# Minibinder mutations against RNA polymerase subunit sigma-24

The target is RNA polymerase subunit sigma-24 from Alphaproteobacteria.

Target sequence: MAHNERTDAELAVAAAGGEERAFTELMRRYKEPLYRYIHRSMRGDEDAYDVLQDAFTAAWRSIDRYDPSRKFSTWIYHIALNKVRDHGRKRAVRSFFFQAAPLDVPDRPDIADHGADIPGGFEIHDELRRVSAMIDELPEKLRVAFTLQVLQDLPQIEVADILGVSVKTVETRVYRARKILQAQVESADQ

Starting minibinder: MFTKKEIARIIIEDAIHVYIQAGKPVPEELYEAMASAIGNPDYKELYEKVQKEIEKVKKEEEE

Computed backbone of the complex, before any changes:
């Protein structure tokens, strides 16, 4: 049996019953969409892999709390959102206690280059870096809604559930993100 | 957890989505980069799918 044909909810129930392979399959399904969400929510912060690991660890530890009458995607994205927020809080606390002399902190994070092995020459790498910066420079609430609805292709109602806002709010945020990105793409044509 | 190729594919896909949402043609270099990242030099199906999405975005803005 090479592949698991169970739904996410069926896998989650089995994982809650102790079947570790069911949770491994859920991780396989969600590693890329959660990474993309976490990475963009954190503006390409290099800690995104650590936060993804924390999110999966938290999901495994609390899988028995998952309500199978609700979408698993909504549940695990909510866990990921909480871990992104926890990371920001930990960084703020760490920054506060070490403000006097952070000796090894880089002057600024490189927000453009986490992809390392991108095919093509310098011009394509520069273009991808520029476009990634456009996304990462969106205001936080717009960037998160855009990431979930546009980049992850989630229905607006599911995005609203994940974020704890109205569908109208999701629609407005994605619209505003689109307008900012349109202006930036048009400016680059000049 | 992620290979460098998987990260590259994500970044290229995200860039393509930005052009789609802007209602602008996707630069040919992004199609070529995507084809290389997935090991398939033929991007005709991707191009056709992207063109349909651009048209959908343009229609939504006209409404």

Every structure and outcome here is a computed prediction, and none rests on a binding measurement.

## 1. R9Y

The R9Y mutant ranks far lower than the starting design, which remains the reference. In the binder's first helix, Arg9 forms a salt bridge with the target's Glu32, although it also lies near the like-charged Arg36. Tyrosine cannot supply that positive charge, which may matter, but the mutant has no reliably placed complex from which to read the cause.

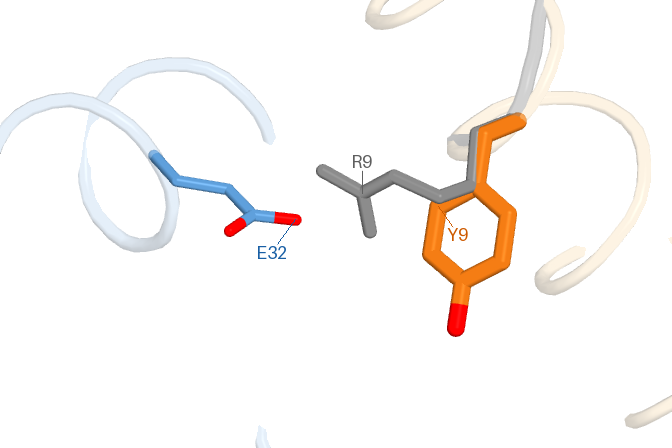
R9Y beside the target's Glu32, with the old side chain in gray, the new one in orange and target residues in blue. Here and below, any dashes link polar atoms that lie close in one sampled model; the text counts only contacts that most of the models share.

## 2. V18A

V18A is expected to reduce affinity greatly and is dropped. Val18, on the first helix, sits against a hydrophobic patch formed by the target's Val131, Ile135 and Leu181. The mutant's binding mode is uncertain, but alanine is plausibly too small to fill this space.

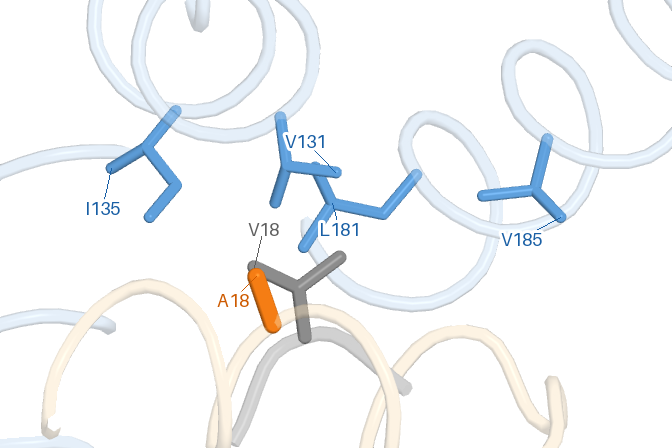
V18A with the target's Val131, Ile135, Leu181 and Val185.

## 3. K4A

K4A underperforms heavily in silico, so the reference stands. Near the start of the first helix, Lys4 lies along the target's Ala116 and Asp117. Alanine removes both a long side chain and a positive charge beside an acidic residue. Either loss could matter, and the predicted complex is too uncertain to separate them.

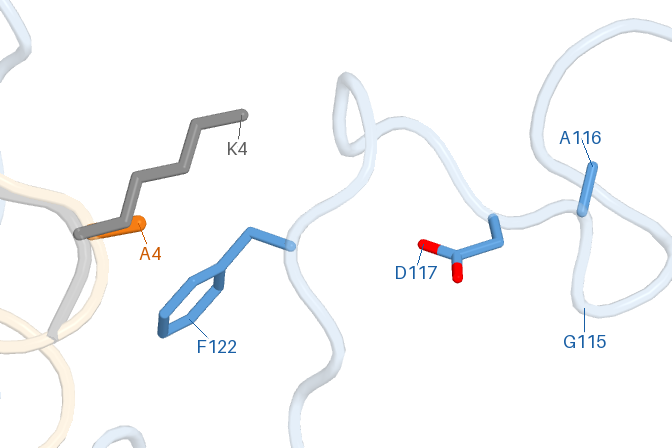
K4A with the target's Gly115, Ala116, Asp117 and Phe122.

## 4. Q21L

With Q21L, the binder ranks far lower, and the mutation is discarded. Late in the first helix, Gln21 touches the target's Phe146 and Val150 and hydrogen-bonds to Arg178. Leucine still meets Phe146 and Arg178 and keeps a backbone hydrogen bond to the target's Gln182, but loses the Val150 contact and the bond to Arg178. Its branched, nonpolar side chain may fit poorly where a polar interaction is available.

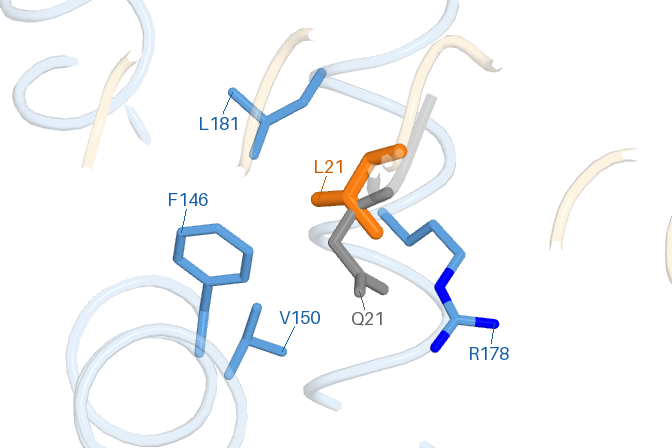
Q21L with the target's Phe146, Val150, Arg178 and Leu181.

## 5. R9K, I10E and H17V

Together, R9K, I10E and H17V are expected to reduce affinity sharply, and none is kept. All lie in the first helix. Lys9 makes no lasting contact to replace the salt bridge from Arg9 to the target's Glu32. Glu10 pairs with the target's Arg40 but gives up the contacts Ile10 made with Glu32 and Tyr35. Val17 retains the target's Leu151 but, unlike histidine, misses Val150. The binder's Glu13 also loses its salt bridge to the target's Arg36. The drop cannot be assigned to any one mutation.

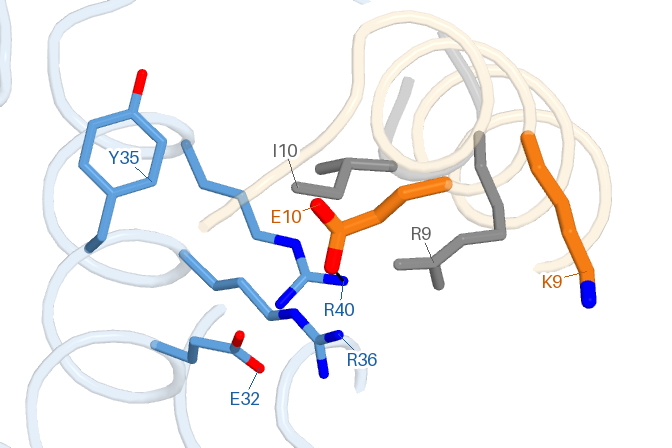
I10E and R9K with the target's Glu32, Tyr35, Arg36 and Arg40.

## 6. F2Y, H17E and A33Y

The mutant carrying F2Y, H17E and A33Y ranks about level with the reference, which is retained. In the N-terminal loop, Tyr2 keeps most of phenylalanine's contacts, losing the target's Leu52 but hydrogen-bonding to the backbone of Lys31 and Glu32. Glu17 meets the target's Val150 and Leu151 as histidine did. On the second helix, Ala33 only grazed the target's Pro119, whereas Tyr33 reaches Ile118 and Ile124. The mutations may each be neutral, or their effects may cancel.

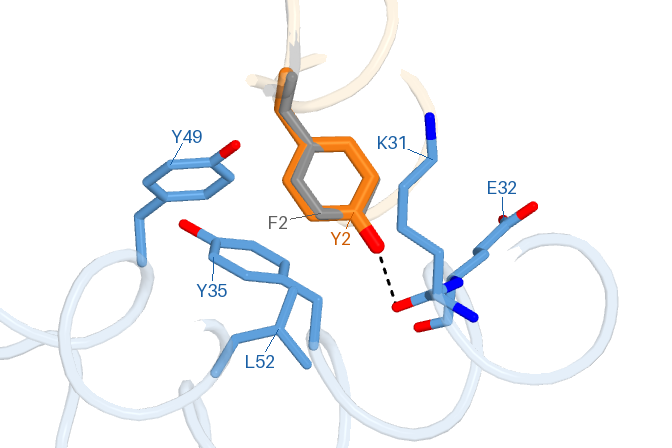
F2Y with the target's Lys31, Glu32, Tyr35, Tyr49 and Leu52.

## 7. I11E

I11E outperforms the reference in silico and takes its place. Ile11, in the first helix, lies against the target's Ile118 and Leu128. Glutamate gives up Ile118, keeps Leu128 and hydrogen-bonds to the target's His39. Nearby, the binder's Glu13 gains a salt bridge to the target's Arg40, while Asp14 loses one to Arg36. Position 11 borders a basic stretch of the target, which may suit an acid better than a purely hydrophobic residue.

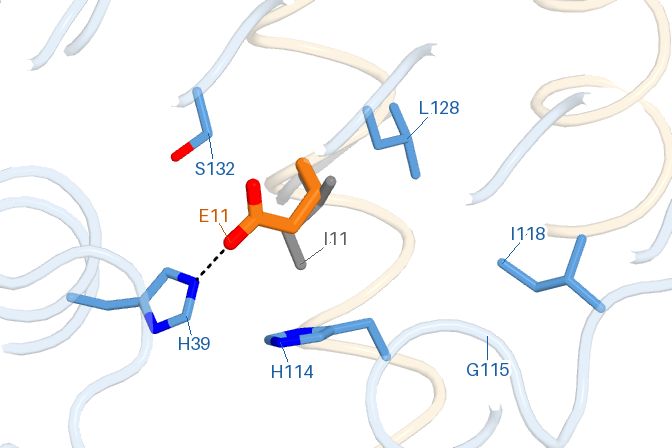
I11E with the target's His39, His114, Gly115, Ile118, Leu128 and Ser132.

## 8. A22Q

A22Q ranks lower than the new reference and is set aside. At the end of the first helix, Ala22 rests against the target's Gln182 and Val185, with a backbone hydrogen bond to Gln182. Glutamine bonds to the backbone of the target's Arg178 instead and loses Val185. The longer side chain may disturb a close fit between helices.

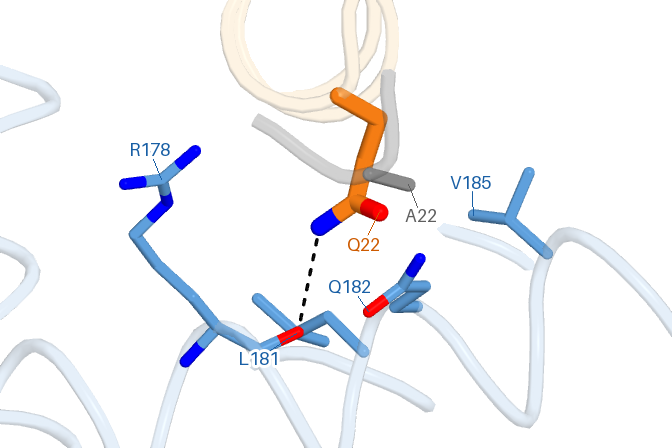
A22Q with the target's Arg178, Leu181, Gln182 and Val185.

## 9. I10W

I10W is expected to enhance affinity, and this mutant becomes the reference. Ile10 now contacts the target's Arg36 and Arg40, whereas tryptophan lies across Glu32, Tyr35 and Arg36. A broad aromatic ring probably covers this helical face better. The binder's Asp14 regains its salt bridge to the target's Arg36, though Glu11 loses its hydrogen bond to His39 and Glu13 its pairing with Arg40.

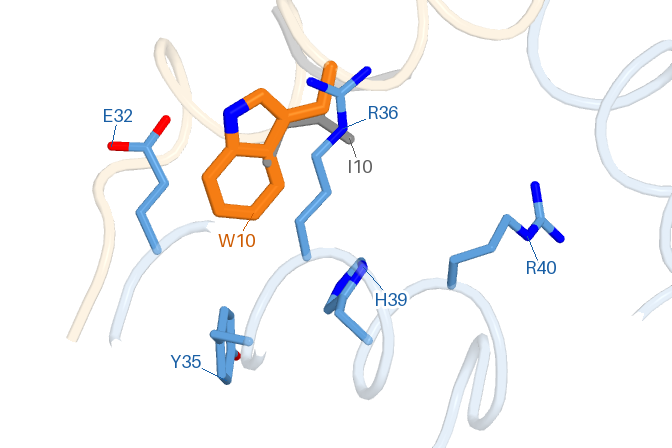
I10W with the target's Glu32, Tyr35, Arg36, His39 and Arg40.

## 10. W10G

The W10G mutant underperforms in silico, so tryptophan stays. Glycine leaves only a backbone hydrogen bond to the target's Arg36 where the ring covered Glu32, Tyr35 and Arg36. This supports the idea that side-chain coverage matters here, although glycine may also destabilize the binder's helix.

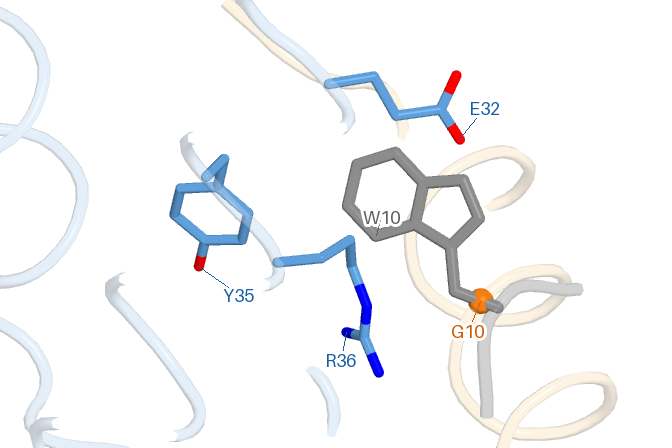
W10G with the target's Glu32, Tyr35 and Arg36.

## 11. I12V

I12V leaves the ranking essentially unchanged and is not adopted. Ile12, in the first helix, touches the target's Pro119 and Leu128, while the shorter valine reaches only Leu128. The Pro119 contact from this position appears dispensable.

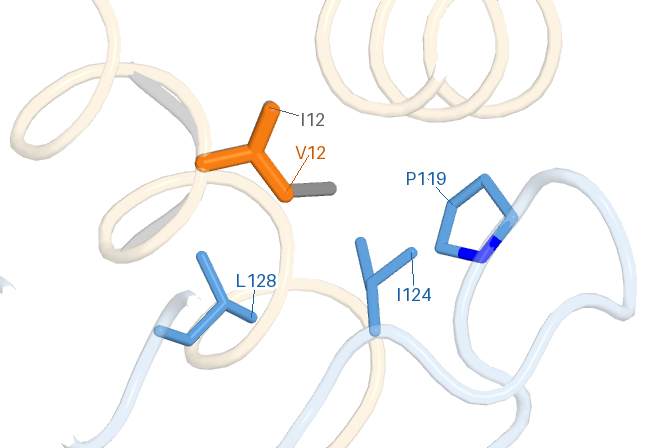
I12V with the target's Pro119, Ile124 and Leu128.

## 12. A22L

A22L is expected to reduce affinity, and Ala22 is retained. Leucine adds the target's Arg178 and Leu181 to alanine's contacts with Gln182 and Val185, but the backbone hydrogen bond to Gln182 disappears. The binder's Val18 also loses the target's Leu181, and Tyr19 loses Val185. Since polar and nonpolar replacements both fare worse, size is the likely problem.

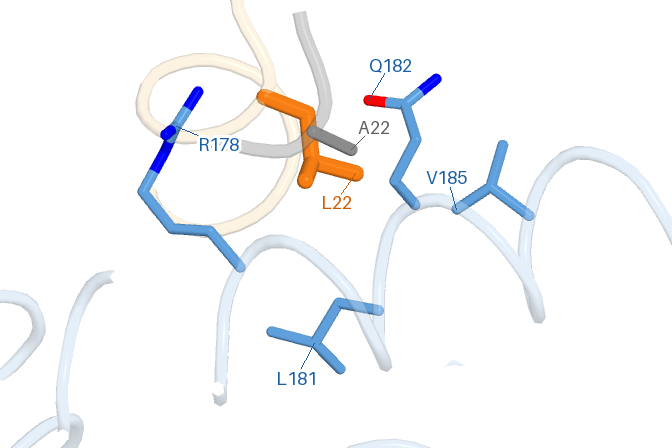
A22L with the target's Arg178, Leu181, Gln182 and Val185.

## 13. L30M

L30M performs on a par with the reference in silico and is not carried forward. On the second helix, Leu30 meets the target's Ile124 and Glu127, and the flexible methionine extends to Leu128 as well. Elsewhere, the binder's Gln21 loses its hydrogen bond to the target's Arg178, while Asp14 gains a salt bridge to Arg40. Either hydrophobic side chain seems adequate.

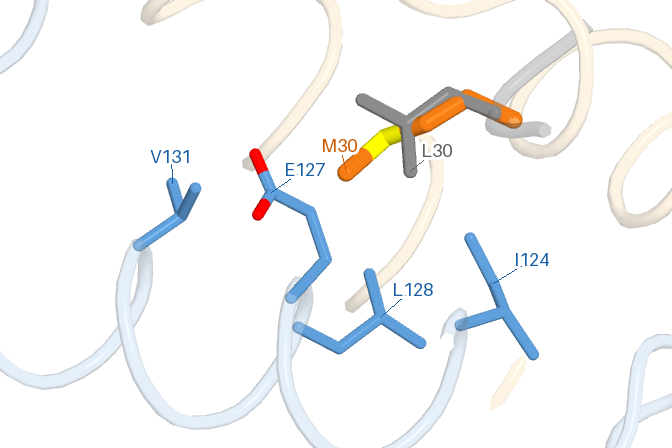
L30M with the target's Ile124, Glu127, Leu128 and Val131.

## 14. E11D

The E11D mutant ranks about the same as the reference, so glutamate stays. In the current complex, Glu11 only brushes the target's His39, Ile111 and Leu128. Aspartate forms salt bridges with the target's Arg40 and Arg43, while the binder's Ala8 loses contact with Ile118. The similar outcomes suggest that negative charge near this basic stretch matters more than any particular pairing.

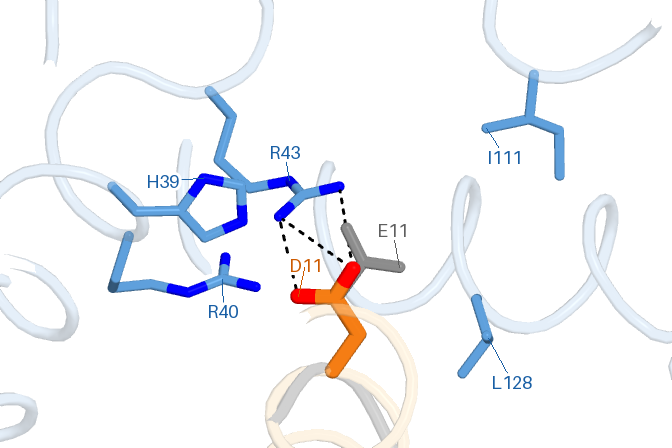
E11D with the target's His39, Arg40, Arg43, Ile111 and Leu128.

## 15. E29D

E29D is expected to leave affinity largely unaltered, and the reference holds. Both acids touch the target's Ile124 from the second helix. Aspartate also comes near the target's Glu123, but any repulsion between them appears minor.

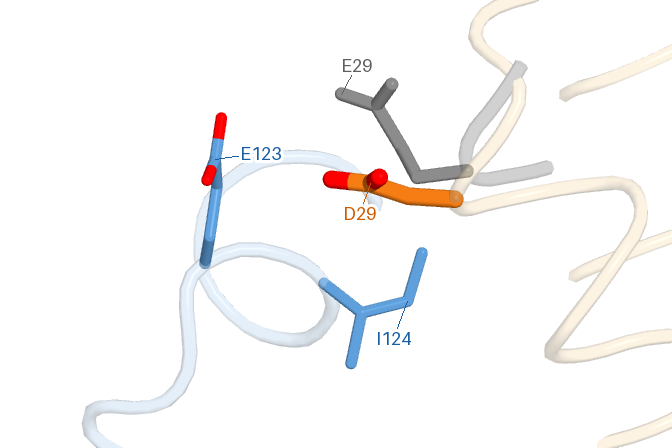
E29D with the target's Glu123 and Ile124.

## 16. D14W, A15M and A33F

Combining D14W, A15M and A33F gives a mutant that ranks far lower and is discarded. Trp14 keeps the target's Leu151 and spreads over Arg36, His39 and Arg40, but sacrifices the salt bridge from Asp14 to Arg36. Met15 adds the target's Glu127 and Leu128 to alanine's contact with Val131. Phe33 keeps the target's Ile124 but loses Pro119. The binder's Ala8, Val18 and Tyr19 all lose hydrophobic contacts too. Crowding or the lost charge could be responsible, and no mutation is tested alone.

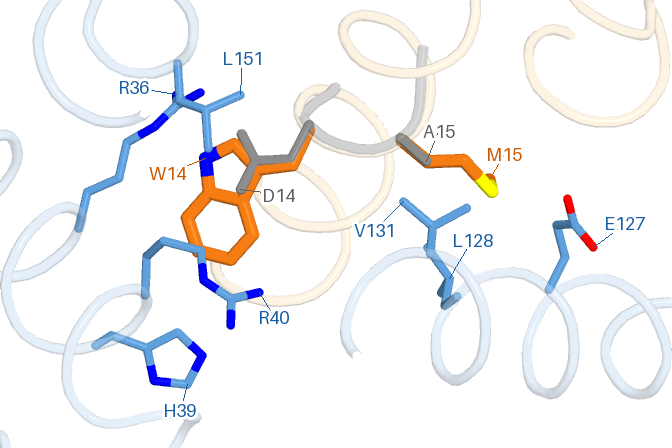
D14W and A15M with the target's Arg36, His39, Arg40, Glu127, Leu128, Val131 and Leu151.

## 17. Q21A, S36E and E61L

The combination of Q21A, S36E and E61L outperforms the reference in silico, and all three are carried forward. Ala21 loses the target's Val150 but keeps Phe146 and hydrogen-bonds to Arg178 through its backbone, in place of glutamine's side-chain bond. On the second helix, Glu36 keeps serine's contact with the target's Pro119 and adds a hydrogen bond to the backbone of Gly120. On the third, Leu61 trades a salt bridge with the target's Lys179 for packing against Tyr175, Arg178 and Lys179, whose ring and long carbon chains can accommodate a nonpolar partner. The gain belongs to the set as a whole.

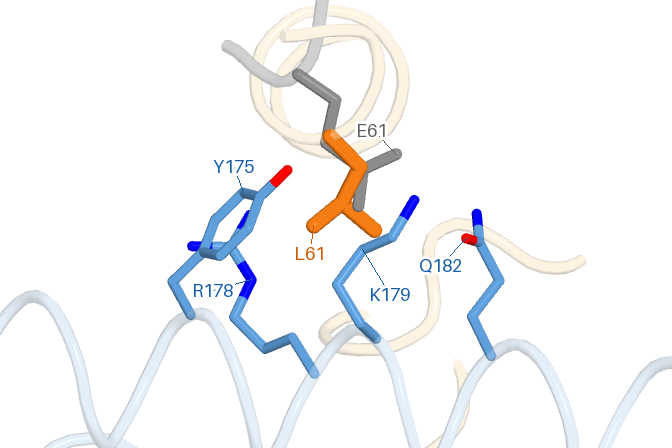
E61L with the target's Tyr175, Arg178, Lys179 and Gln182.

## 18. A21L

A21L underperforms by a wide margin in silico, leaving the reference in place. Leucine touches the target's Phe146 and Arg178, but alanine's backbone hydrogen bond to Arg178 is gone. The binder's Val18 also loses the target's Phe146, and Ala22 loses Leu181. Leucine thus fares badly in both backgrounds, plausibly because its branched bulk displaces neighbors and prevents a hydrogen bond that glutamine and alanine each allow.

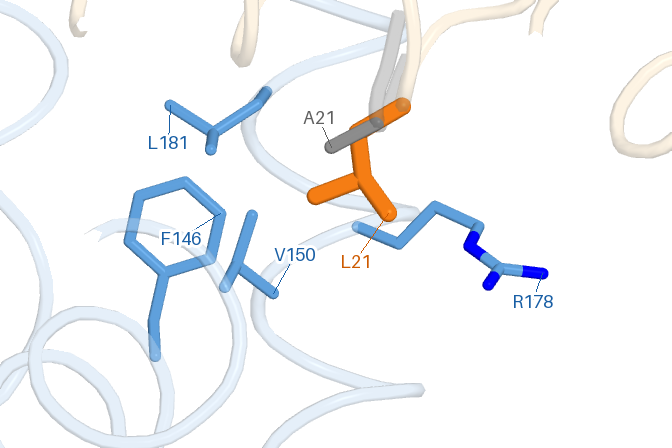
A21L with the target's Phe146, Val150, Arg178 and Leu181.

## The best design and what the target favors

The best design is mutant 17, which carries I10W, I11E, Q21A, S36E and E61L relative to the start. It ranks far higher than the starting design, and its interface is predicted with confidence.

Final sequence: MFTKKEIARWEIEDAIHVYIAAGKPVPEELYEAMAEAIGNPDYKELYEKVQKEIEKVKKELEE

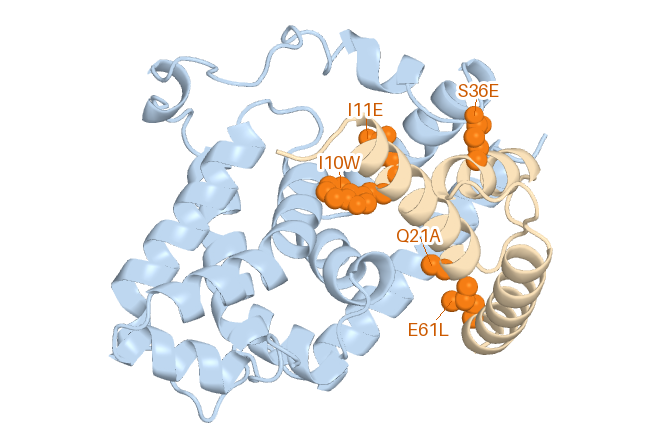
The final complex, with the target in pale blue, the binder in pale orange and side chains that differ from the start as orange spheres.

The predictions favor an interface carried mainly by the binder's first helix. Position 10 suits a broad aromatic side chain over the target's Glu32, Tyr35 and Arg36, and position 11 suits an acid near His39 and Arg40. The binder's Glu13 and Asp14 complement the target's Arg36. Val18 should keep its hydrophobic bulk against the target's Val131, Ile135 and Leu181. Lys4 and Arg9 are also worth preserving, although the reasons are less clear and Arg9 has no steady contact in the final complex.

Where this helix ends, near the target's Phe146, Arg178 and Gln182, the predictions favor a close fit, with alanine at position 22 and alanine or glutamine at 21. Ala21 is supported only together with the binder's Glu36, at the target's Pro119–Gly120 loop, and Leu61, beside the target's Tyr175 and Lys179. Conservative swaps at binder positions 12, 29 and 30 make little difference.

The changes to avoid are leucine at 21, larger side chains at 22, stripping back the side chains at 4, 10 or 18, tyrosine at 9, and enlarging 14, 15 and 33 together. Extra contacts from a bigger residue are no guarantee of better predicted binding, especially when its neighbors lose theirs.